A nanobody against a DUF3783 protein from Shuttleworthia

How does a binder hold on to a surface that is part loop and part helix, part polar and part greasy? That was the problem posed by this site on the DUF3783 domain-containing protein from Shuttleworthia. A long loop presented backbone groups, charged side chains and a methionine, while the surface beside it carried several aromatic rings. Every structure and binding effect here was computed, and none was measured.

The target sequence was: MTRKLLLFCVDQDRLREIRRLAQRMDIEVVRIERPGYWQKLGYLAKMTGFTEESRVYMGAEFPEEMMLMVGFGSRDLDWFLAAWKETGLPPVRLKAMATQTNLQWSPVALFQELFEEDRQMRFGS

The starting binder, a nanobody of 125 residues, was: EVQLQASGGGFVQPGGSLRLSCAASGYILRLSGMGWFRQAPGKEREFVSAISADEGGTTYYADSVKGRFTISRDNSKNTVYLQMNSLRAEDTATYYCAPAAYDRDSNKFVAVGYWGQGTQVTVSS

Predicted structure:
Amino acid sequence: MTRKLLLFCVDQDRLREIRRLAQRMDIEVVRIERPGYWQKLGYLAKMTGFTEESRVYMGAEFPEEMMLMVGFGSRDLDWFLAAWKETGLPPVRLKAMATQTNLQWSPVALFQELFEEDRQMRFGS
Amino acid sequence: EVQLQASGGGFVQPGGSLRLSCAASGYILRLSGMGWFRQAPGKEREFVSAISADEGGTTYYADSVKGRFTISRDNSKNTVYLQMNSLRAEDTATYYCAPAAYDRDSNKFVAVGYWGQGTQVTVSS
């Protein structure tokens, strides 16, 4: 399976930096724009078995960037994050590996989940 | 757990005013459009009003309420409001709030996800 990064709320300079790293590791990078924020993540990742959503996203841009790693095994993840750290680039704080479960979610649903998890780790138990 | 709580209904004379509130918990309000829908006994639910979360907050109204109802949102309180003025007997219904989207296939505003508990509005002499 081709490894992909789906990126949300990433500006052009940030996108260029991430693409440079991903290219060295043979990882495809796809920036998802707001009109796609109701689509299933599996649809956005161009996986078979997902249909296009007809509902238009009427929400604002996410308040921060988010990254979904599709097709990564745990060893892939370790090497990717280590390579990222070596570049000195700031990390993407809200990130997840794609799973059979979350590929059925929209970007909105994923963002809400990661945002709340991050908030709890920083301000709660 | 996302919860939407509609409140502010009641009994009012024709020409009167009511203000409905829709408080969201576990939901980042700016990550969707929000809408009000209503259902009178024996009738199907119908669109009343919607507000987008984009900069400026574009508002939409059913023709039957235009000029009388005003939708607004307060992101600091995670709440959407519907100010209803010049109420008429035909406005009698249970009012529901929900995340809303414009559906390109049906050319209608539709609820996308949770239908909060409704609040009853009764307009009678």
């Amino acid at each position: 399976m081709t490894r992909k990064l789906l990126l949300f709320c990433v500006d052009q300079d940030r996108l260029r930096e991430i693409r440079r790293l991903a290219q060295r590791m043979d990882i495809e990078v796809v920036r998802i724009e707001r009109p796609g924020y109701w689509q299933k993540l599996g649809y956005l990742a161009k996986m078979t078995g997902f249909t296009e959503e007809s509902r238009v996203y009427m929400g604002a841009e996410f308040p921060e960037e988010m990254m979904l790693m599709v097709g990564f095994g745990s060893r892939d993840l370790d090497w990717f994050l280590a390579a990222w750290k070596e570049t000195g680039l700031p990390p993407v704080r809200l990130k997840a590996m794609a799973t059979q479960t979350n590929l059925q979610w929209s970007p909105v649903a994923l963002f809400q989940e990661l945002f709340e998890e991050d908030r709890q780790m920083r301000f709660g138990s | 757990e996302v919860q939407l709580q509609a409140s502010g209904g009641g009994f009012v004379q024709p020409g009167g005013s009511l203000r409905l509130s829709c408080a969201a918990s576990g939901y980042i309000l700016r990550l969707s459009g929000m809408g009000w829908f209503r259902q009178a006994p024996g009738k199907e639910r119908e669109f009343v009003s919607a507000i987008s979360a984009d900069e400026g907050g574009t508002t939409y109204y059913a023709d039957s309420v235009k000029g009388r109802f005003t939708i607004s949102r307060d992101n600091s309180k995670n709440t959407v409001y519907l100010q209803m003025n010049s109420l008429r007997a035909e406005d009698t219904a249970t009012y529901y709030c929900a995340p809303a989207a414009y559906d390109r296939d049906s050319n209608k505003f539709v609820a996308v996800g949770y239908w909060g508990q409704g609040t009853q509005v009764t307009v009678s002499s």

We will number each chain sequentially, without an antibody scheme. In the starting model, the binder's CDR3 lay along target residues E52 to V56, its CDR2 met target M58 to A60, and its CDR1 reached target F62, F111, Q112 and F115. Each design was made from the running best, initially this sequence.

We begin with A100K, in CDR3, where the alanine only grazed target M58. Introduced into this binder, the change was a predicted setback for binding. The complex could no longer be modelled reliably, so there were no new contacts to inspect. A long, charged side chain may have been hard to accommodate near the methionine.

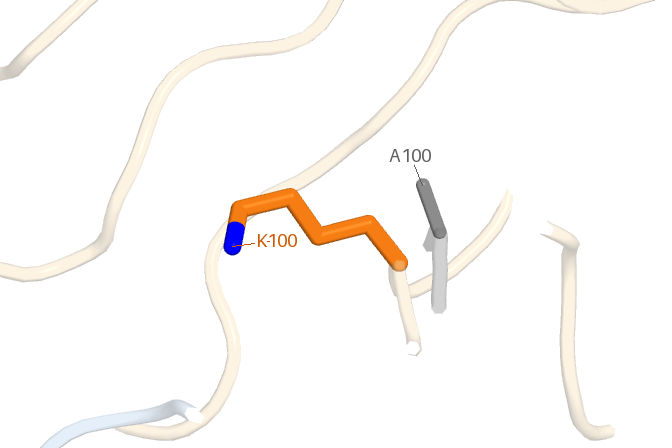
A100K, with no target residue near enough to draw; in these close-ups the old side chain is gray, the new one orange and any target residues blue. In every panel, a dashed line is a polar contact in that particular model; the text counts only contacts that most of the models share.

Next came Y102I, at a CDR3 tyrosine whose backbone hydrogen-bonded to that of target V56. Versus the running best, the variant was predicted to be about as good a binder, and it was not kept. Isoleucine preserved the bond and packed against target M58, while binder A53 and Y60 lost their contacts with that methionine. The tyrosine ring seemed dispensable, as one might expect for a contact made through the backbone.

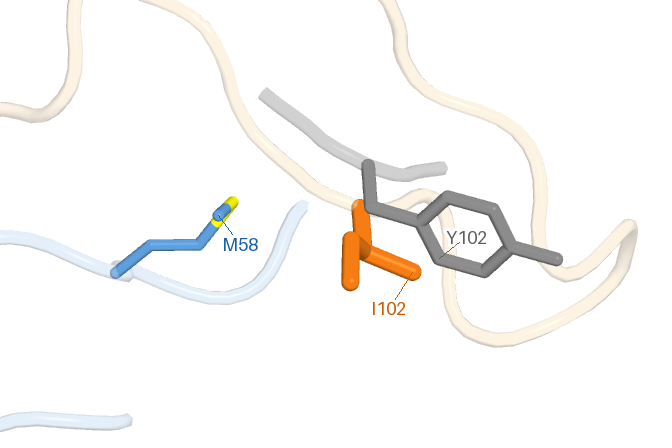
The binder's Y102I change, with target M58.

D54E/Y102L put leucine at the same position and lengthened a CDR2 aspartate that lay at the edge of target M58. The predicted effect was weaker binding. No dependable binding arrangement emerged, and the loss could not be assigned to either change.

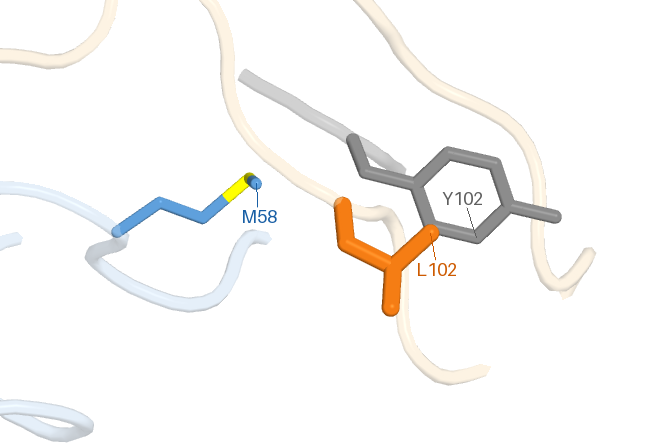
A close view of Y102L and target M58.

V112D replaced a CDR3 valine that rested against target W38 and R55. Carrying it, the binder was predicted to bind worse than the running best, and its placement became uncertain. An aspartate near an arginine might look attractive, but the valine probably supplied nonpolar packing against the tryptophan ring and the arginine's carbon chain, which a carboxylate would replace poorly.

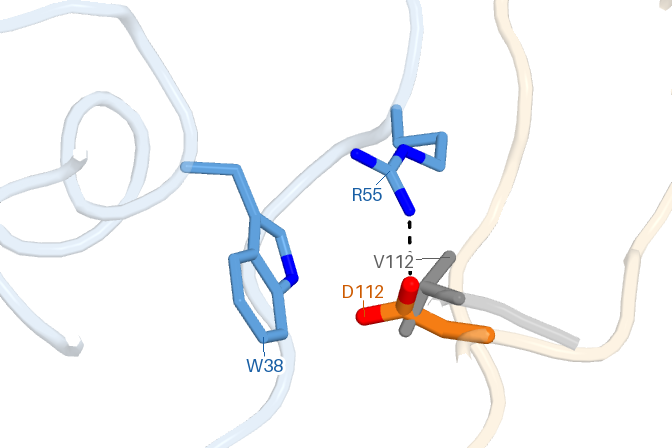
V112D, shown with target W38 and R55.

In CDR1, I28V/L31A shortened two side chains: I28 lay against target F115, and L31 against target F62 and F111. This variant was computed to be a weaker binder than the running best. It gave no trustworthy structure, though trimming both residues plausibly left the three phenylalanines less well covered.

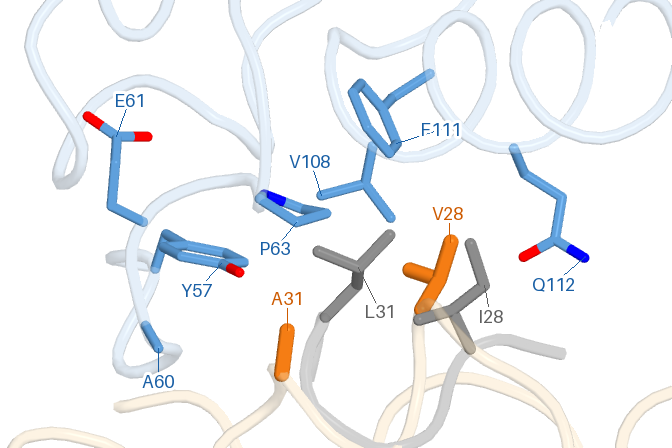
I28V/L31A, with target residues including A60, P63, V108, F111 and Q112.

A100L/V110E changed the binder's alanine near target M58 and a CDR3 valine that leaned on target R55. Together they made a neutral change for predicted binding and were set aside. The leucine just brushed target W38, and the glutamate packed against target R55 without forming a salt bridge. Contacts gained in CDR1 may have balanced those lost around target M58.

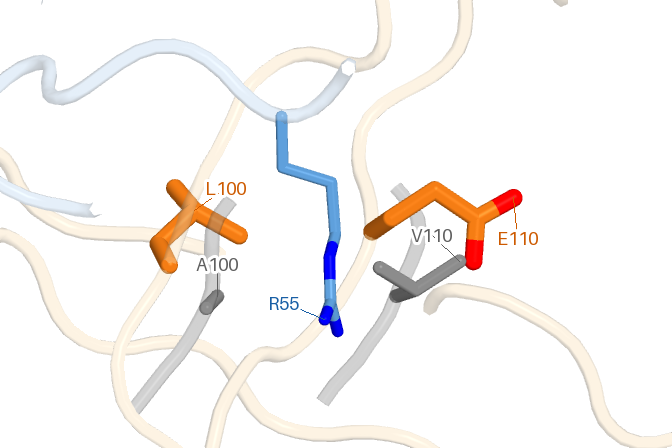
A100L/V110E, drawn with target R55.

A53P/R104Q involved two loops. In CDR2, A53 made a backbone hydrogen bond with target M58 and touched target G59 and A60. In CDR3, R104 formed a salt bridge with target E52, bonded to the backbone of target E53 and S54, and lay against target V56. Versus the running best, this was modelled as the weaker binder, with no well-defined complex. Proline lacks a backbone NH and glutamine lacks a charge, so either could have been responsible.

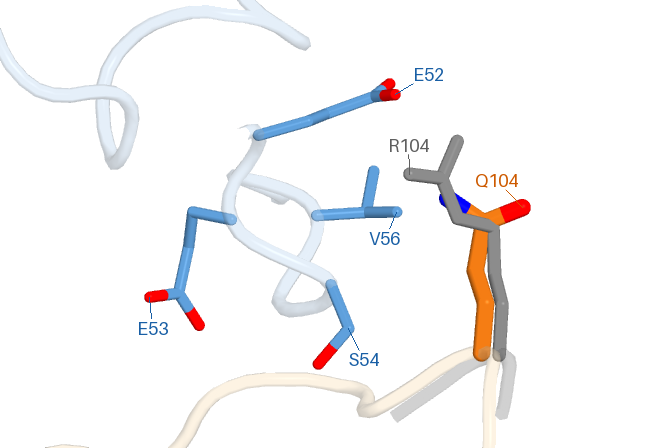
The binder's R104Q change, with target E52, E53, S54 and V56.

A53G, on its own, removed the methyl group from that same alanine beside target G59 and A60. The predicted effect was stronger binding, and this design became the running best. Glycine kept the backbone bond to target M58 but gave up the packing. The contacts did not explain the gain, although extra backbone freedom is one possibility.

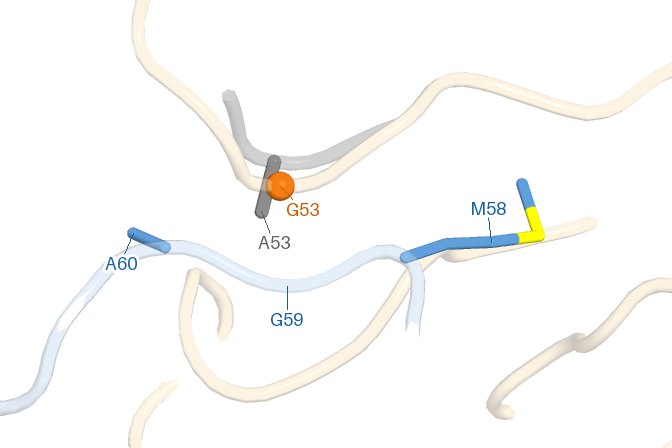
A close view of A53G and target M58, G59 and A60.

On that background, A50S added a hydroxyl to a CDR2 alanine that scarcely reached target M58. Carrying it, the binder was expected to bind worse than the running best. The serine found no lasting partner on the target, and binder I28 lost its contact with target F115, suggesting an indirect effect on how the loops sat.

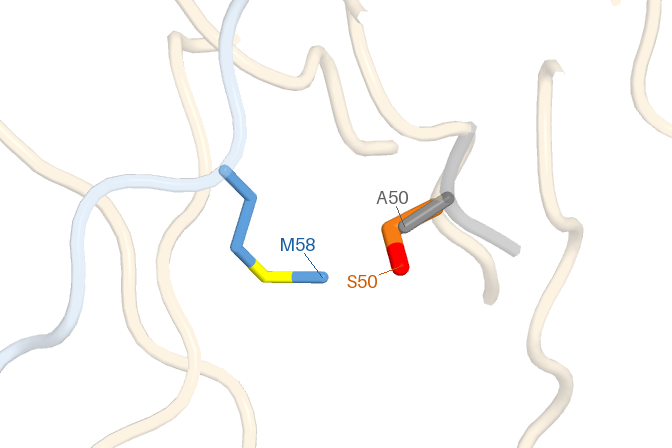
A50S, shown with target M58.

G33Y/F109Y introduced two tyrosines. Binder G33, in CDR1, lightly touched target M58 and G59, while F109, in CDR3, packed against the same methionine. The variant was predicted to be a far weaker binder than the running best and could not be placed with confidence. A ring replacing glycine so near the target loop could have caused crowding, though the added hydroxyl at binder position 109 could also have contributed.

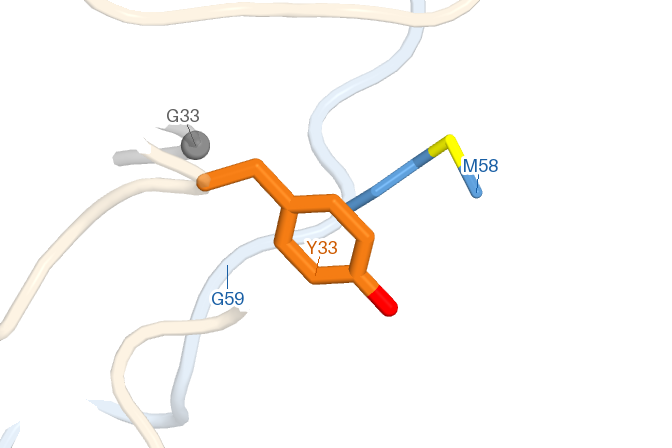
G33Y, drawn with target M58 and G59.

S32W/A100V replaced a CDR1 serine that skimmed target W38, Y57, M58 and G59, along with the CDR3 alanine near that methionine. Introduced into this binder, the pair was a predicted improvement, and both were carried forward. The tryptophan packed against target W38, V108 and Q112 and hydrogen-bonded to the last. The valine met target M58, and binder D54 gained a salt bridge with target R34. Filling loosely occupied space probably helped, but neither change could be credited alone.

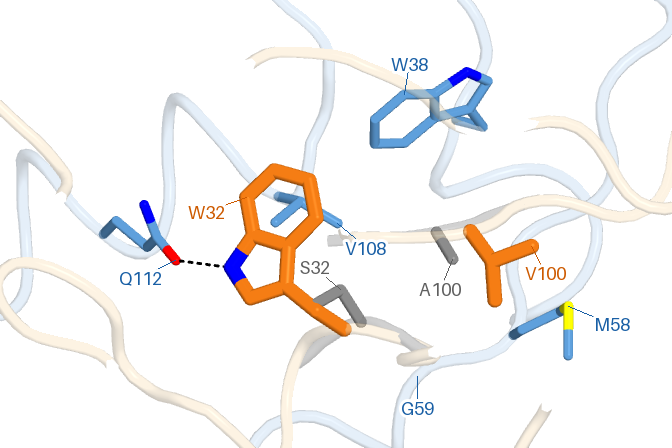
S32W/A100V, with target W38, M58, G59, V108 and Q112.

I28N/G33Q placed amides at the CDR1 isoleucine on target F115 and the glycine beside target M58 and G59. Versus the running best, this was predicted to be much the weaker binder. Without a reliable model of the complex, lost nonpolar contact and crowding at the loop both remained reasonable explanations.

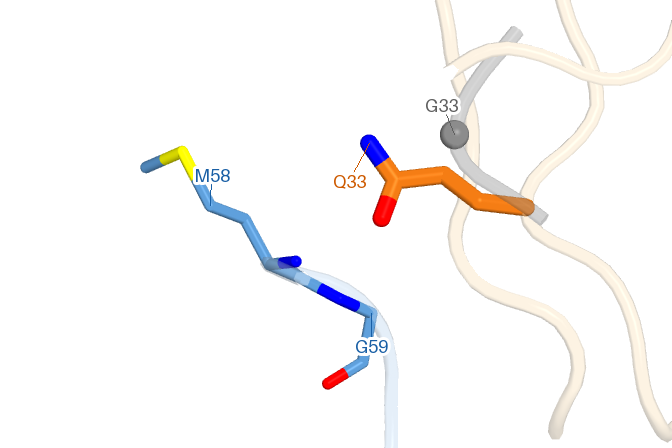
A close view of G33Q and target M58 and G59.

W32F exchanged the binder's new tryptophan, with its packing and its hydrogen bond to target Q112, for a smaller ring. The computed effect was stronger binding, making this the running best. Phenylalanine still touched target W38, V108 and Q112, without the hydrogen bond. Nonpolar fit apparently mattered more here than that bond did.

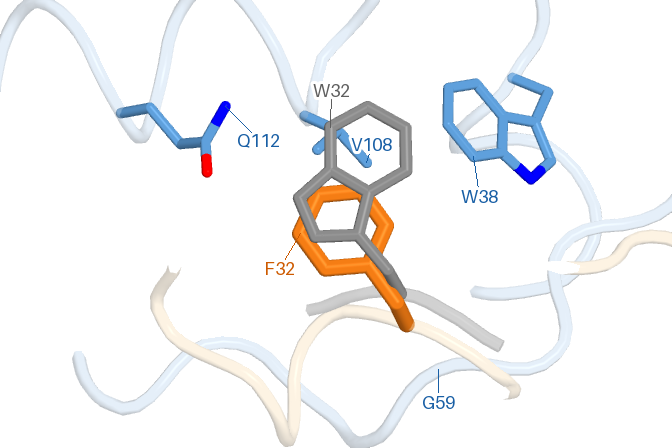
W32F, shown with target W38, G59, V108 and Q112.

I28N/D54W changed the binder's isoleucine, now against target F111 and F115, and the aspartate paired with target R34. Carrying both, the binder was modelled as binding worse than the running best. The asparagine made no persistent contact, and the tryptophan lay against target M58 with the salt bridge gone. Either loss could have mattered. Since this complex remained well defined with I28N, the glutamine looked the likelier source of the larger drop in I28N/G33Q.

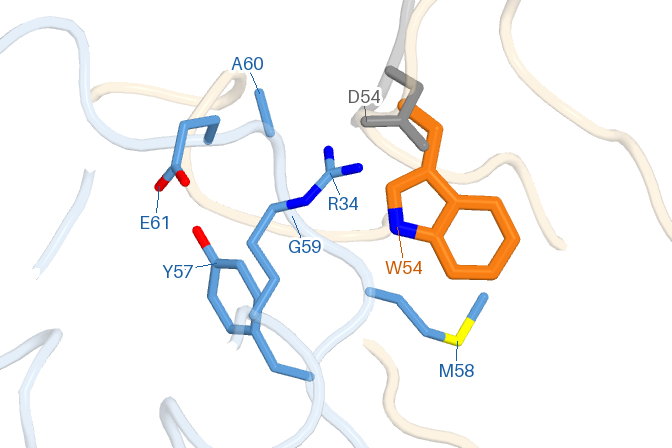
The binder's D54W change, with target R34 and target residues Y57 to E61.

G33R/Y102F altered the binder's glycine next to target M58 and G59, and the tyrosine whose backbone bonded to target V56. The variant was computed to be a far weaker binder than the running best, with no settled position on the target. Because binder position 102 had tolerated isoleucine, suspicion fell mainly on the arginine, the third large residue at position 33 to accompany a large loss.

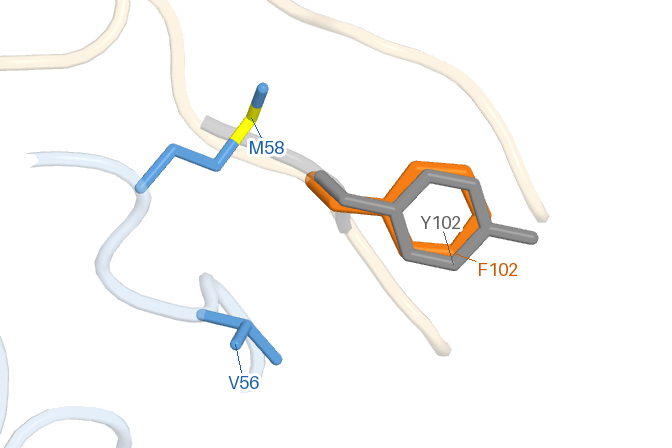
Y102F with target V56 and M58, the variant laid onto the earlier design's pose.

F32L/G33A changed two CDR1 neighbours, the phenylalanine on target W38, V108 and Q112 and that same glycine. Introduced together, they were an improvement for predicted binding and were kept. Leucine packed against target W38, Y57 and V108, and alanine against target M58. The rest of CDR1 adjusted: Y27 gained target P63 and F115, I28 traded target F115 for V108, and R30 let go of target A60. Binder position 33 seemingly had room for a methyl group, although the separate contributions of the two changes were unknown.

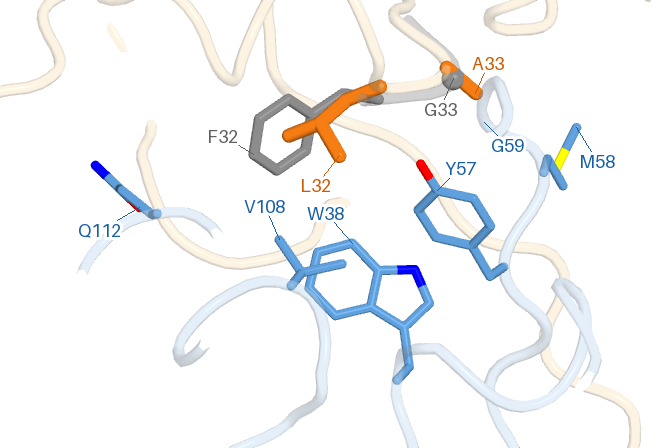
F32L/G33A, drawn with target W38, Y57, M58, G59, V108 and Q112.

G53M put a long side chain on the CDR2 glycine that bonded to the backbone of target M58. Versus the running best, the variant was expected to be about as good a binder, and it was not adopted. Methionine kept the bond and packed against target G59 and A60. Binder L31 and S52 also gained contacts, while binder L32 lost target V108. Small size was evidently not required at position 53, yet the added packing brought no clear benefit.

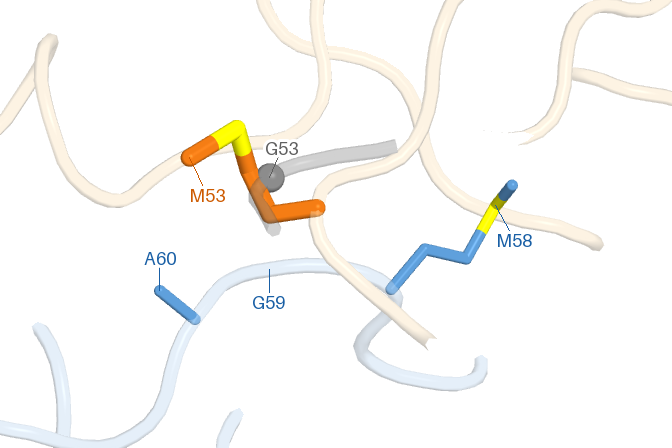
G53M, shown with target M58, G59 and A60.

The best design overall therefore carried S32L/G33A/A53G/A100V and was predicted to bind far better than the start, with a confidently modelled interface.

Its sequence was: EVQLQASGGGFVQPGGSLRLSCAASGYILRLLAMGWFRQAPGKEREFVSAISGDEGGTTYYADSVKGRFTISRDNSKNTVYLQMNSLRAEDTATYYCAPVAYDRDSNKFVAVGYWGQGTQVTVSS

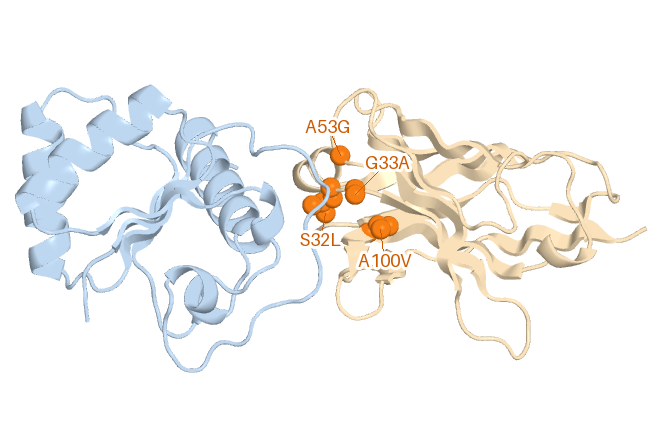
The whole final complex, with the target in pale blue, the binder in pale orange and the side chains that differ from the start as orange spheres.

So what did this target want? The predictions favored a binder that paired backbone with backbone along the target loop: binder R104 with target S54, Y102 with target V56, G53 with target M58, and L31 with target A60. Side chains had some latitude there, since isoleucine matched tyrosine at binder position 102 and methionine matched glycine at 53.

Around those bonds, they favored nonpolar packing. That meant keeping binder I28 and L31 against the target's helix and the end of its loop, V112 against target W38 and R55, and a hydrophobic residue such as leucine or phenylalanine at binder position 32. In the best design, target M58 was surrounded by binder A33, Y60 and F109, with valine retained at position 100. The predictions argued against lysine at binder position 100, aspartate at 112 and serine at 50. On the less direct evidence of paired changes, they also discouraged shortening 28 and 31, making 28 polar, combining proline at 53 with loss of the arginine at 104, and above all placing a large side chain at 33.